User: The target is a DUF3846 domain-containing protein: MAEIIKTDGTRQPVQPANGTDFKLEEMQAIVGGDIELVFLNDTEIMVVNEEGKVHGLKHNPTATRIFKENHPSLSDYIVGDVLVCKEEQIK
The starting nanobody is: DVQLVESGGGLVQPGGSLRLSCAASGDRVHLLVYGWYRQAPGKQRELVATITFLGTAKYADSVKGRFTISRDNAKNTVYLQMNSLRPEDTAVYYCNAIRRLGLEDYYDYWGQGTLVTVSS

Modelled complex:
Amino acid sequence: MAEIIKTDGTRQPVQPANGTDFKLEEMQAIVGGDIELVFLNDTEIMVVNEEGKVHGLKHNPTATRIFKENHPSLSDYIVGDVLVCKEEQIK
Amino acid sequence: DVQLVESGGGLVQPGGSLRLSCAASGDRVHLLVYGWYRQAPGKQRELVATITFLGTAKYADSVKGRFTISRDNAKNTVYLQMNSLRPEDTAVYYCNAIRRLGLEDYYDYWGQGTLVTVSS
């Protein structure tokens, strides 16, 4: 199950429009710009705004918690609305 | 894990062409961002070109119009087409792949390099 995780903490279930994989335009609309892929684990990807920190997007505490659970030794944090999905849903 | 194997280097006359290949194998290599770097003797390694998983390419100013990076996701191979070669293009060329773990954290992977010599 893919989810949009917003900076306000809401987790919104989402499906690809074609039923199988998210297209570039869908991912860009979610994150509000050009995308970057963050590898969470063996099966899940977090799609983020490539320039989110440069553009001053708001901190995303829920996405940061998910990121830290997967990468507990890293000190990074996540900003902006993001998409969490399985790797096979990105082609 | 990720392995990168470069090929296609060699000796070529000025004005000539070469195509470098970087064969990638390992976990989810079709989602990685790739780049070509080069290092001439006595110089620092410099970026030549990058290509995103979506196929968007960027180039160093010194190679724009002469070099083209491309990728073939069916073969998990990245190419660097080098045209109009000059003696200053002589270097060891390295393939690089980046797996992002965060906005500022990543693993990078490097091949062993392939030598390109441009000489009369």
How does it sit?

Expert: The structures are models, so every effect on binding is a prediction rather than a measurement. Numbering runs sequentially along each chain, not by an antibody scheme.

The binder's CDR1 gathers around target Phe39, using Arg28, Leu31 and Leu32. In CDR2, Phe53 and Leu54 cover a hydrophobic patch formed by target Leu24, Ile35 and Leu37. CDR3 runs from the strand carrying target Glu36 and Phe39 to the loop carrying Leu74 and Asp76.

User: Is G102K deleterious to binding?

Expert: Yes, severely so in the prediction. Binder Gly102, in CDR3, only grazes target Val38, Phe67 and Asp76. The lysine variant has no reliable pose, but the loop may need glycine's small size or backbone freedom.

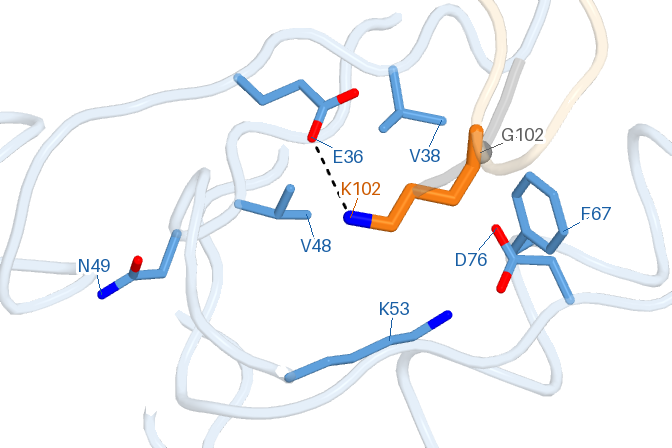
G102K near target Val38, Phe67 and Asp76, with the old side chain gray, the new one orange and target residues blue. In every panel, a dashed line is a polar contact in that particular model; the description keeps to bonds found in a majority of the models.

User: What's the likely effect of L101N?

Expert: Likely a loss in binding, going by the prediction. Leu101 in CDR3 rests against target His71 and Leu74. The variant cannot be placed confidently, though polar asparagine would plausibly replace that hydrophobic contact poorly.

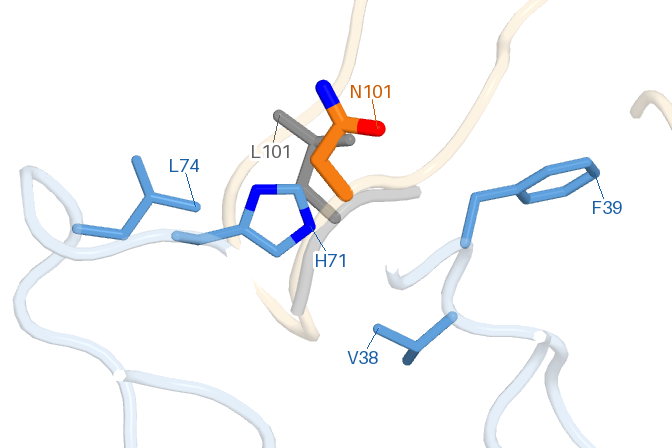
L101N with target His71 and Leu74.

User: Classify L31I as affinity-enhancing, affinity-reducing or neutral.

Expert: Strongly affinity-reducing, by prediction. Leu31 lies against target Leu37 and Phe39, and no dependable pose emerges with isoleucine. The two are equally large and similarly hydrophobic, which suggests shape matters here.

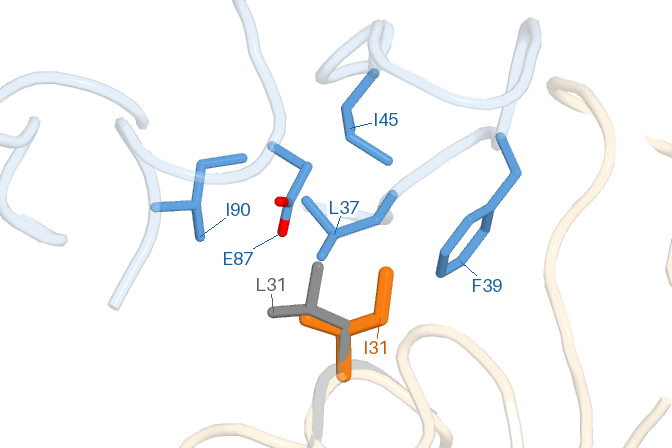
L31I, laid onto the earlier design's pose, with target Leu37 and Phe39.

User: How does L31Y compare with the baseline in affinity?

Expert: It is predicted to fall short. Tyrosine keeps target Phe39 and reaches Glu87 and Ile90, hydrogen-bonding to their backbones. However, it gives up target Leu37, and binder Leu32 loses Phe39. The new bonds apparently don't repay the disturbed packing.

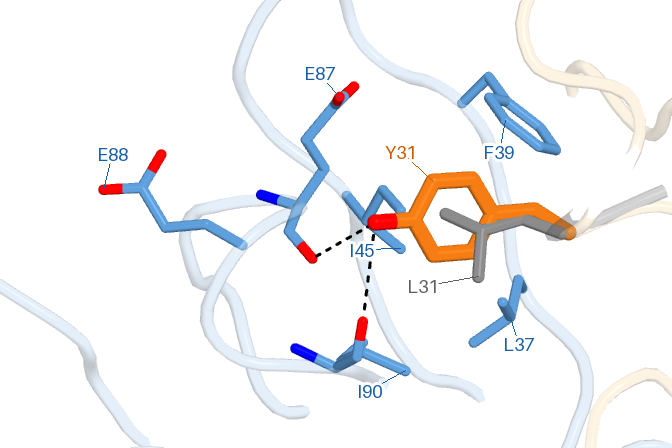
L31Y with target Leu37, Phe39, Glu87 and Ile90.

User: Explain what L31V does to binding.

Expert: It is expected to impair binding. The pose is uncertain, but the shorter valine may not span target Leu37 and Phe39 as leucine does.

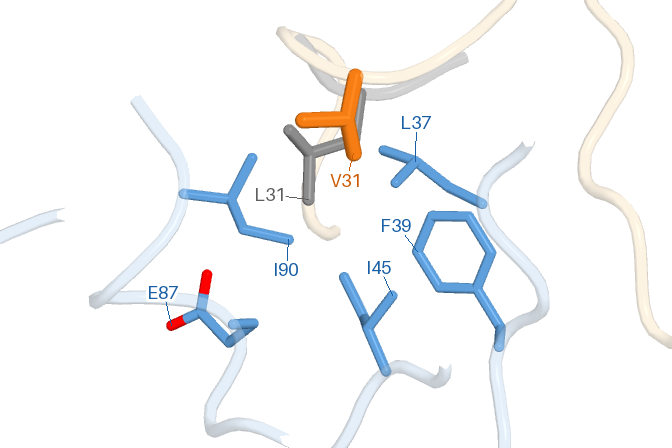
L31V with target Leu37 and Phe39.

User: How does L31R alter the interaction?

Expert: The predicted interaction is diminished. There is no trustworthy pose to inspect, though a long, charged side chain seems ill suited to leucine's hydrophobic spot on the target.

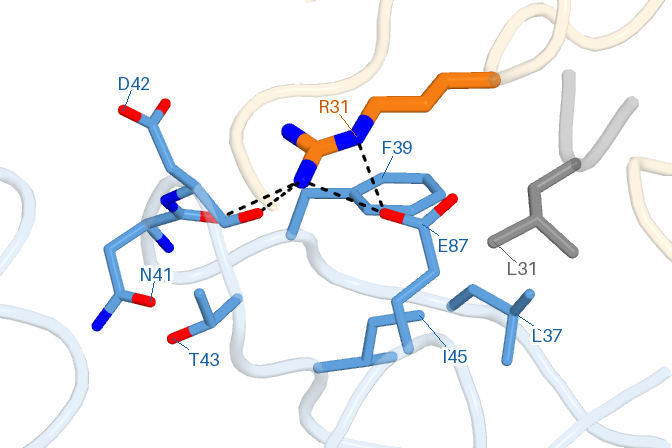
L31R with target Leu37, Phe39 and Asp42.

User: Is R100L deleterious?

Expert: Yes, it is predicted to be. Arg100 in CDR3 forms a salt bridge with target Glu36 and a backbone-to-backbone hydrogen bond with Phe39. Leucine keeps the backbone bond and packs against target Glu36 and Leu37, but cannot pair charges, which probably explains the loss.

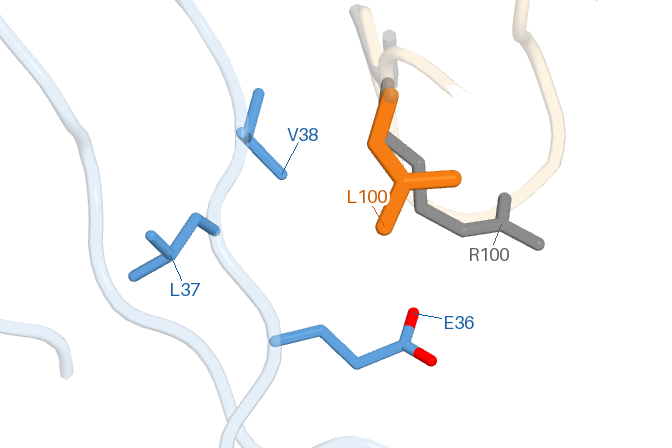
R100L with target Glu36, Leu37 and Val38.

User: What's the likely effect of L31H?

Expert: A predicted loss in binding. No confident placement results, but histidine's polar ring may fit target Leu37 and Phe39 less well than leucine. The starting design is still the baseline.

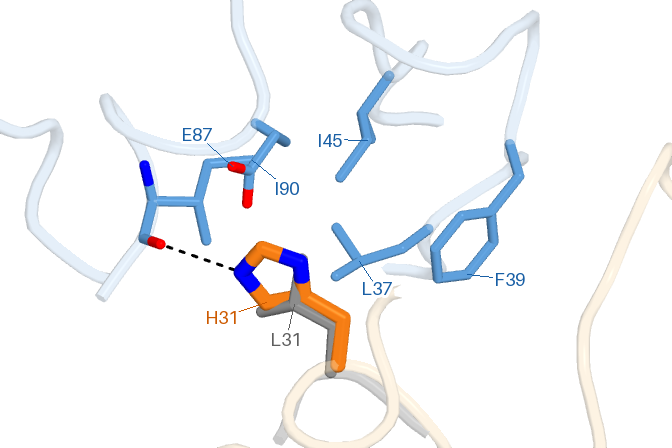
L31H with target Leu37 and Phe39.

User: How would you classify L54M?

Expert: Affinity-enhancing in the prediction, so it joins the baseline. Leu54 touches target Leu24 and Ile35. Methionine keeps only Leu24, while binder Leu31 gains target Ile90. The flexible, unbranched side chain may let the binder settle better, although the contacts alone don't establish that.

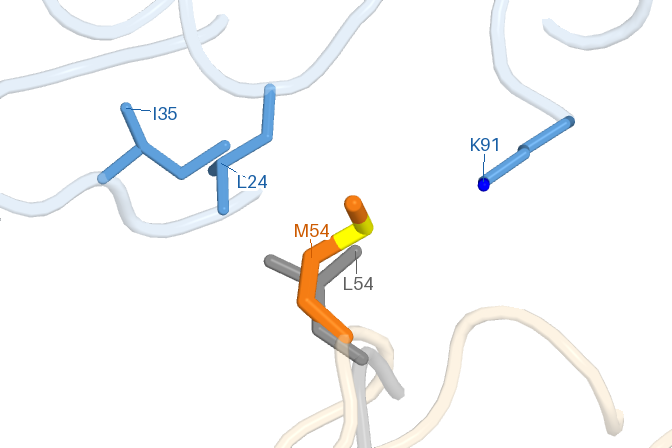
L54M with target Leu24 and Ile35.

User: How does R100P compare with the new baseline?

Expert: Its computed binding is weaker. Proline packs against target Glu36 and Phe39 and retains the backbone bond, but the salt bridge disappears and binder Leu103 loses target Ile78. Both replacements for Arg100 remove the charge, pointing to a role for its pairing with Glu36.

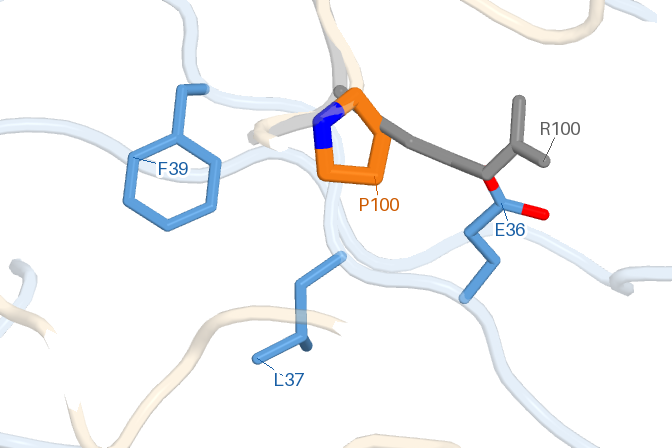
R100P with target Glu36, Leu37 and Phe39.

User: What does T56S do to binding?

Expert: It leaves predicted binding essentially unchanged. Neither threonine nor serine at this CDR2 position makes lasting contact with the target, so the missing methyl group probably matters little. Thr56 stays.

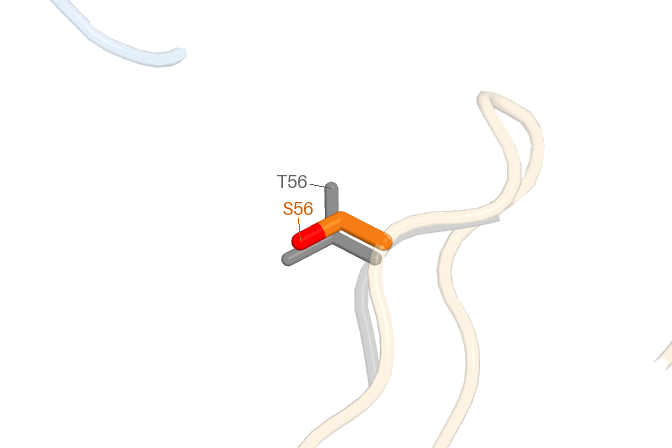
T56S, with no target residue close enough to draw.

User: How does F53W alter the interaction?

Expert: The modelled interaction is about as strong as before. Phe53 covers target Ile35 and Leu37, and tryptophan adds Met27, Ile90 and Lys91. Touching more of the target brings no evident benefit here, and the mutation is not kept.

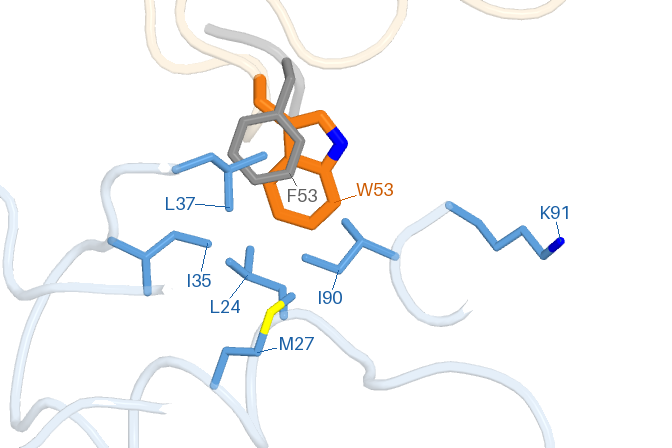
F53W with target Met27, Ile35, Leu37, Ile90 and Lys91.

User: Is R99I deleterious?

Expert: Yes, according to the prediction. Both side chains at this CDR3 position lean on target Phe39, and binder Arg28 even gains a salt bridge with target Glu87. The contacts don't explain the decline.

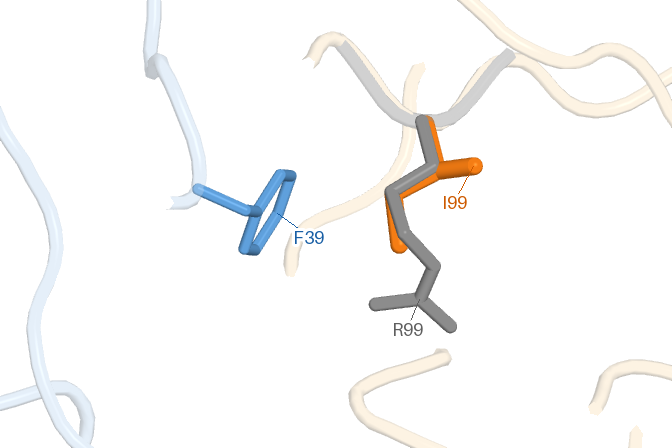
R99I with target Phe39.

User: What's the likely effect of D105F?

Expert: Likely a gain in binding, as modelled. Asp105 in CDR3 touches target Leu74 but sits close to Asp76, another negative charge. Phenylalanine removes that pairing and lies along target Leu74, Ser75 and Asp76. Less repulsion and better packing may both contribute. Phe105 joins Met54 in the baseline.

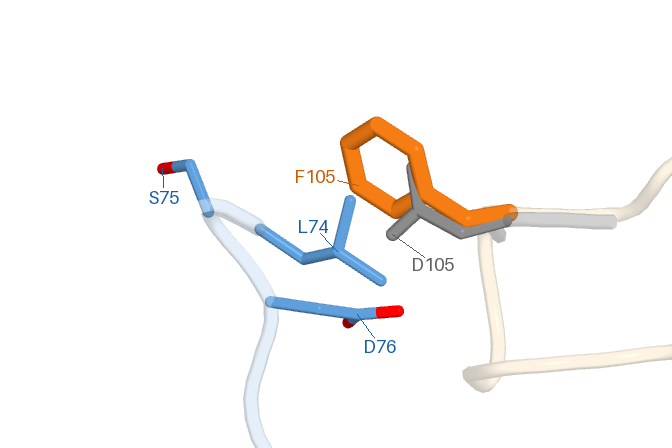
D105F with target Leu74, Ser75 and Asp76.

User: How would you classify F53P?

Expert: Predicted to be affinity-enhancing, and it is carried forward too. In the baseline, Phe53 touches target Ile35, Leu37 and Ile90, whereas proline keeps just Leu37. The contacts don't account for the gain, but proline's restricted backbone might hold CDR2 in a favorable shape.

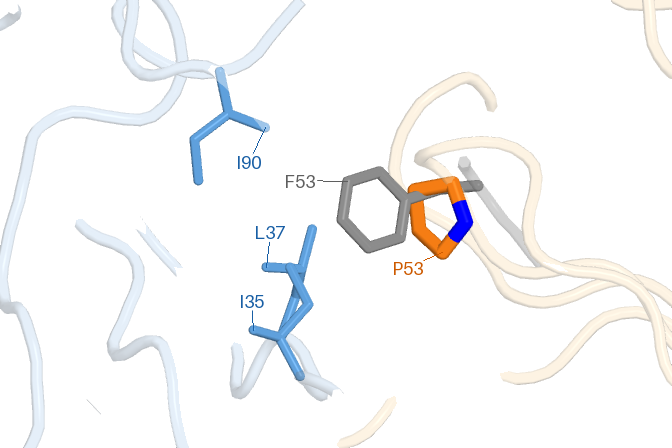
F53P with target Ile35, Leu37 and Ile90.

User: How does T56S compare with this baseline?

Expert: It matches it closely in predicted affinity. Threonine and serine each just brush target Leu24, so the position still looks peripheral. Thr56 remains.

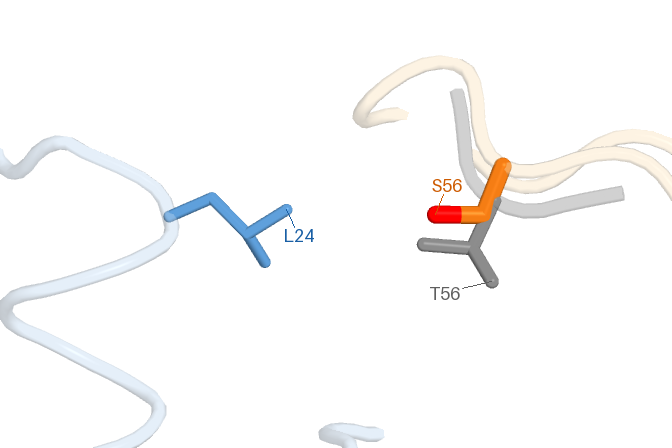
T56S with target Leu24.

User: Explain what M54I does to binding.

Expert: It is predicted to impair binding. Met54 now rests on target Leu24 and Met27, and isoleucine keeps both while adding Ile35. Leucine also touched Ile35 and fared worse than methionine, so this site may prefer an unbranched side chain.

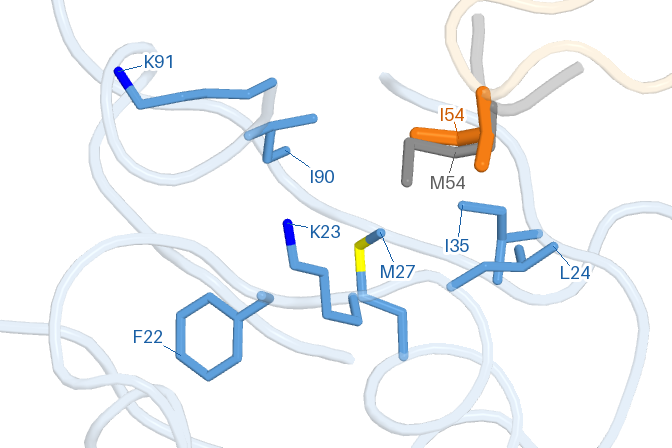
M54I with target Leu24, Met27 and Ile35.

User: How does R28Y alter the interaction?

Expert: The predicted interaction is greatly diminished. Like arginine, tyrosine packs against target Phe39, Asp42 and Glu87 and bonds to Asp42's backbone, but it loses the backbone hydrogen bond to Asn41. Binder His30 gains a bond to target Ile90's backbone, while binder Leu103 and Glu104 lose their packing on target Ile78 and Asp76, respectively. Arginine's charge and hydrogen bonding probably suit this acidic corner better.

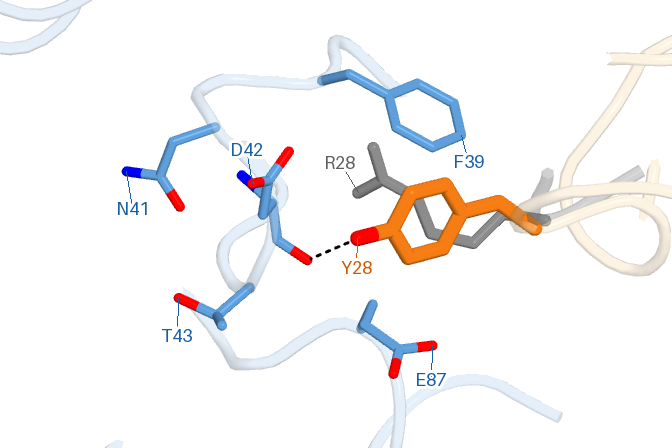
R28Y with target Phe39, Asn41, Asp42 and Glu87.

User: Is L31I deleterious on the current baseline?

Expert: Yes, with a large predicted loss. Leu31 now nestles among target Leu37, Phe39, Ile45, Glu87 and Ile90. Isoleucine keeps all but Glu87, while binder Arg100 loses target Val38 and binder Leu103 loses target Ile78. Branching nearer the backbone may shift the binder enough to loosen CDR3.

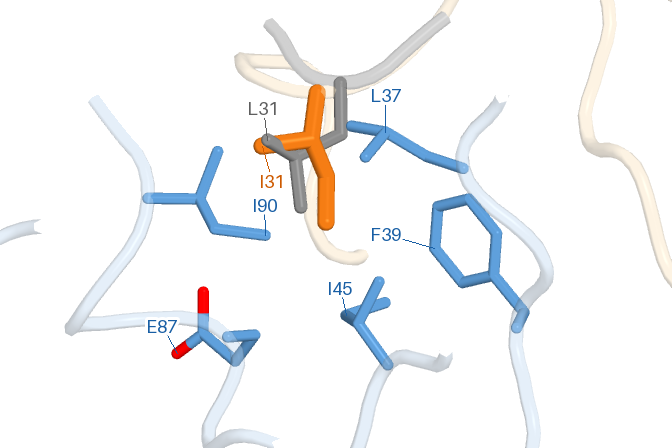
L31I with target Leu37, Phe39, Ile45, Glu87 and Ile90.

User: Which design is best overall?

Expert: The one carrying F53P, L54M and D105F, which has a confidently modelled interface and is predicted to bind far better than the start.
Its sequence is: DVQLVESGGGLVQPGGSLRLSCAASGDRVHLLVYGWYRQAPGKQRELVATITPMGTAKYADSVKGRFTISRDNAKNTVYLQMNSLRPEDTAVYYCNAIRRLGLEFYYDYWGQGTLVTVSS

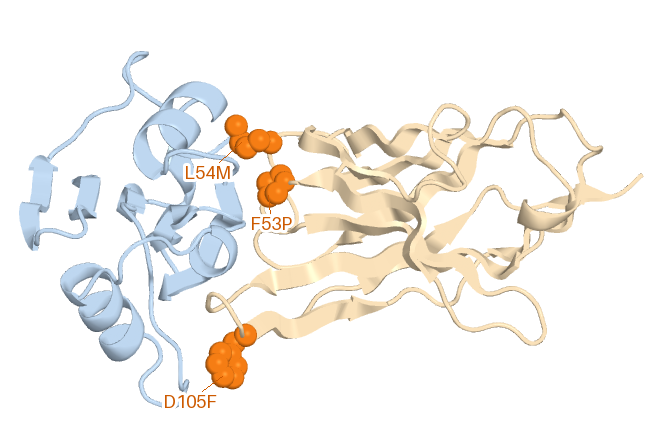
The final complex, with the target pale blue, the binder pale orange and side chains that differ from the start as orange spheres.

User: What does this target want from a binder?

Expert: The predictions favor a close fit around target Phe39, supplied by binder Arg28, Leu31, Leu32 and Arg99. Position 31 prefers leucine to every alternative tried, even isoleucine. Arginine is favored at 28, beside target Asp42 and Glu87, at 100, opposite target Glu36, and at 99 for less clear reasons.

Further along CDR3, they favor leucine at 101, glycine at 102, and phenylalanine over aspartate at 105, near target Asp76. Binder Leu103 packs against target Val48, Lys53 and Ile78, and binder Glu104 and Lys58 form salt bridges with target Lys53 and Glu50, respectively, though none of these binder positions is tested by mutation.

In CDR2, the predictions favor compact proline at 53 and flexible methionine at 54, while 56 accepts threonine or serine. They argue against removing the interface arginines, putting polar residues in place of Leu31 or Leu101, and adding bulk simply to touch more of the target.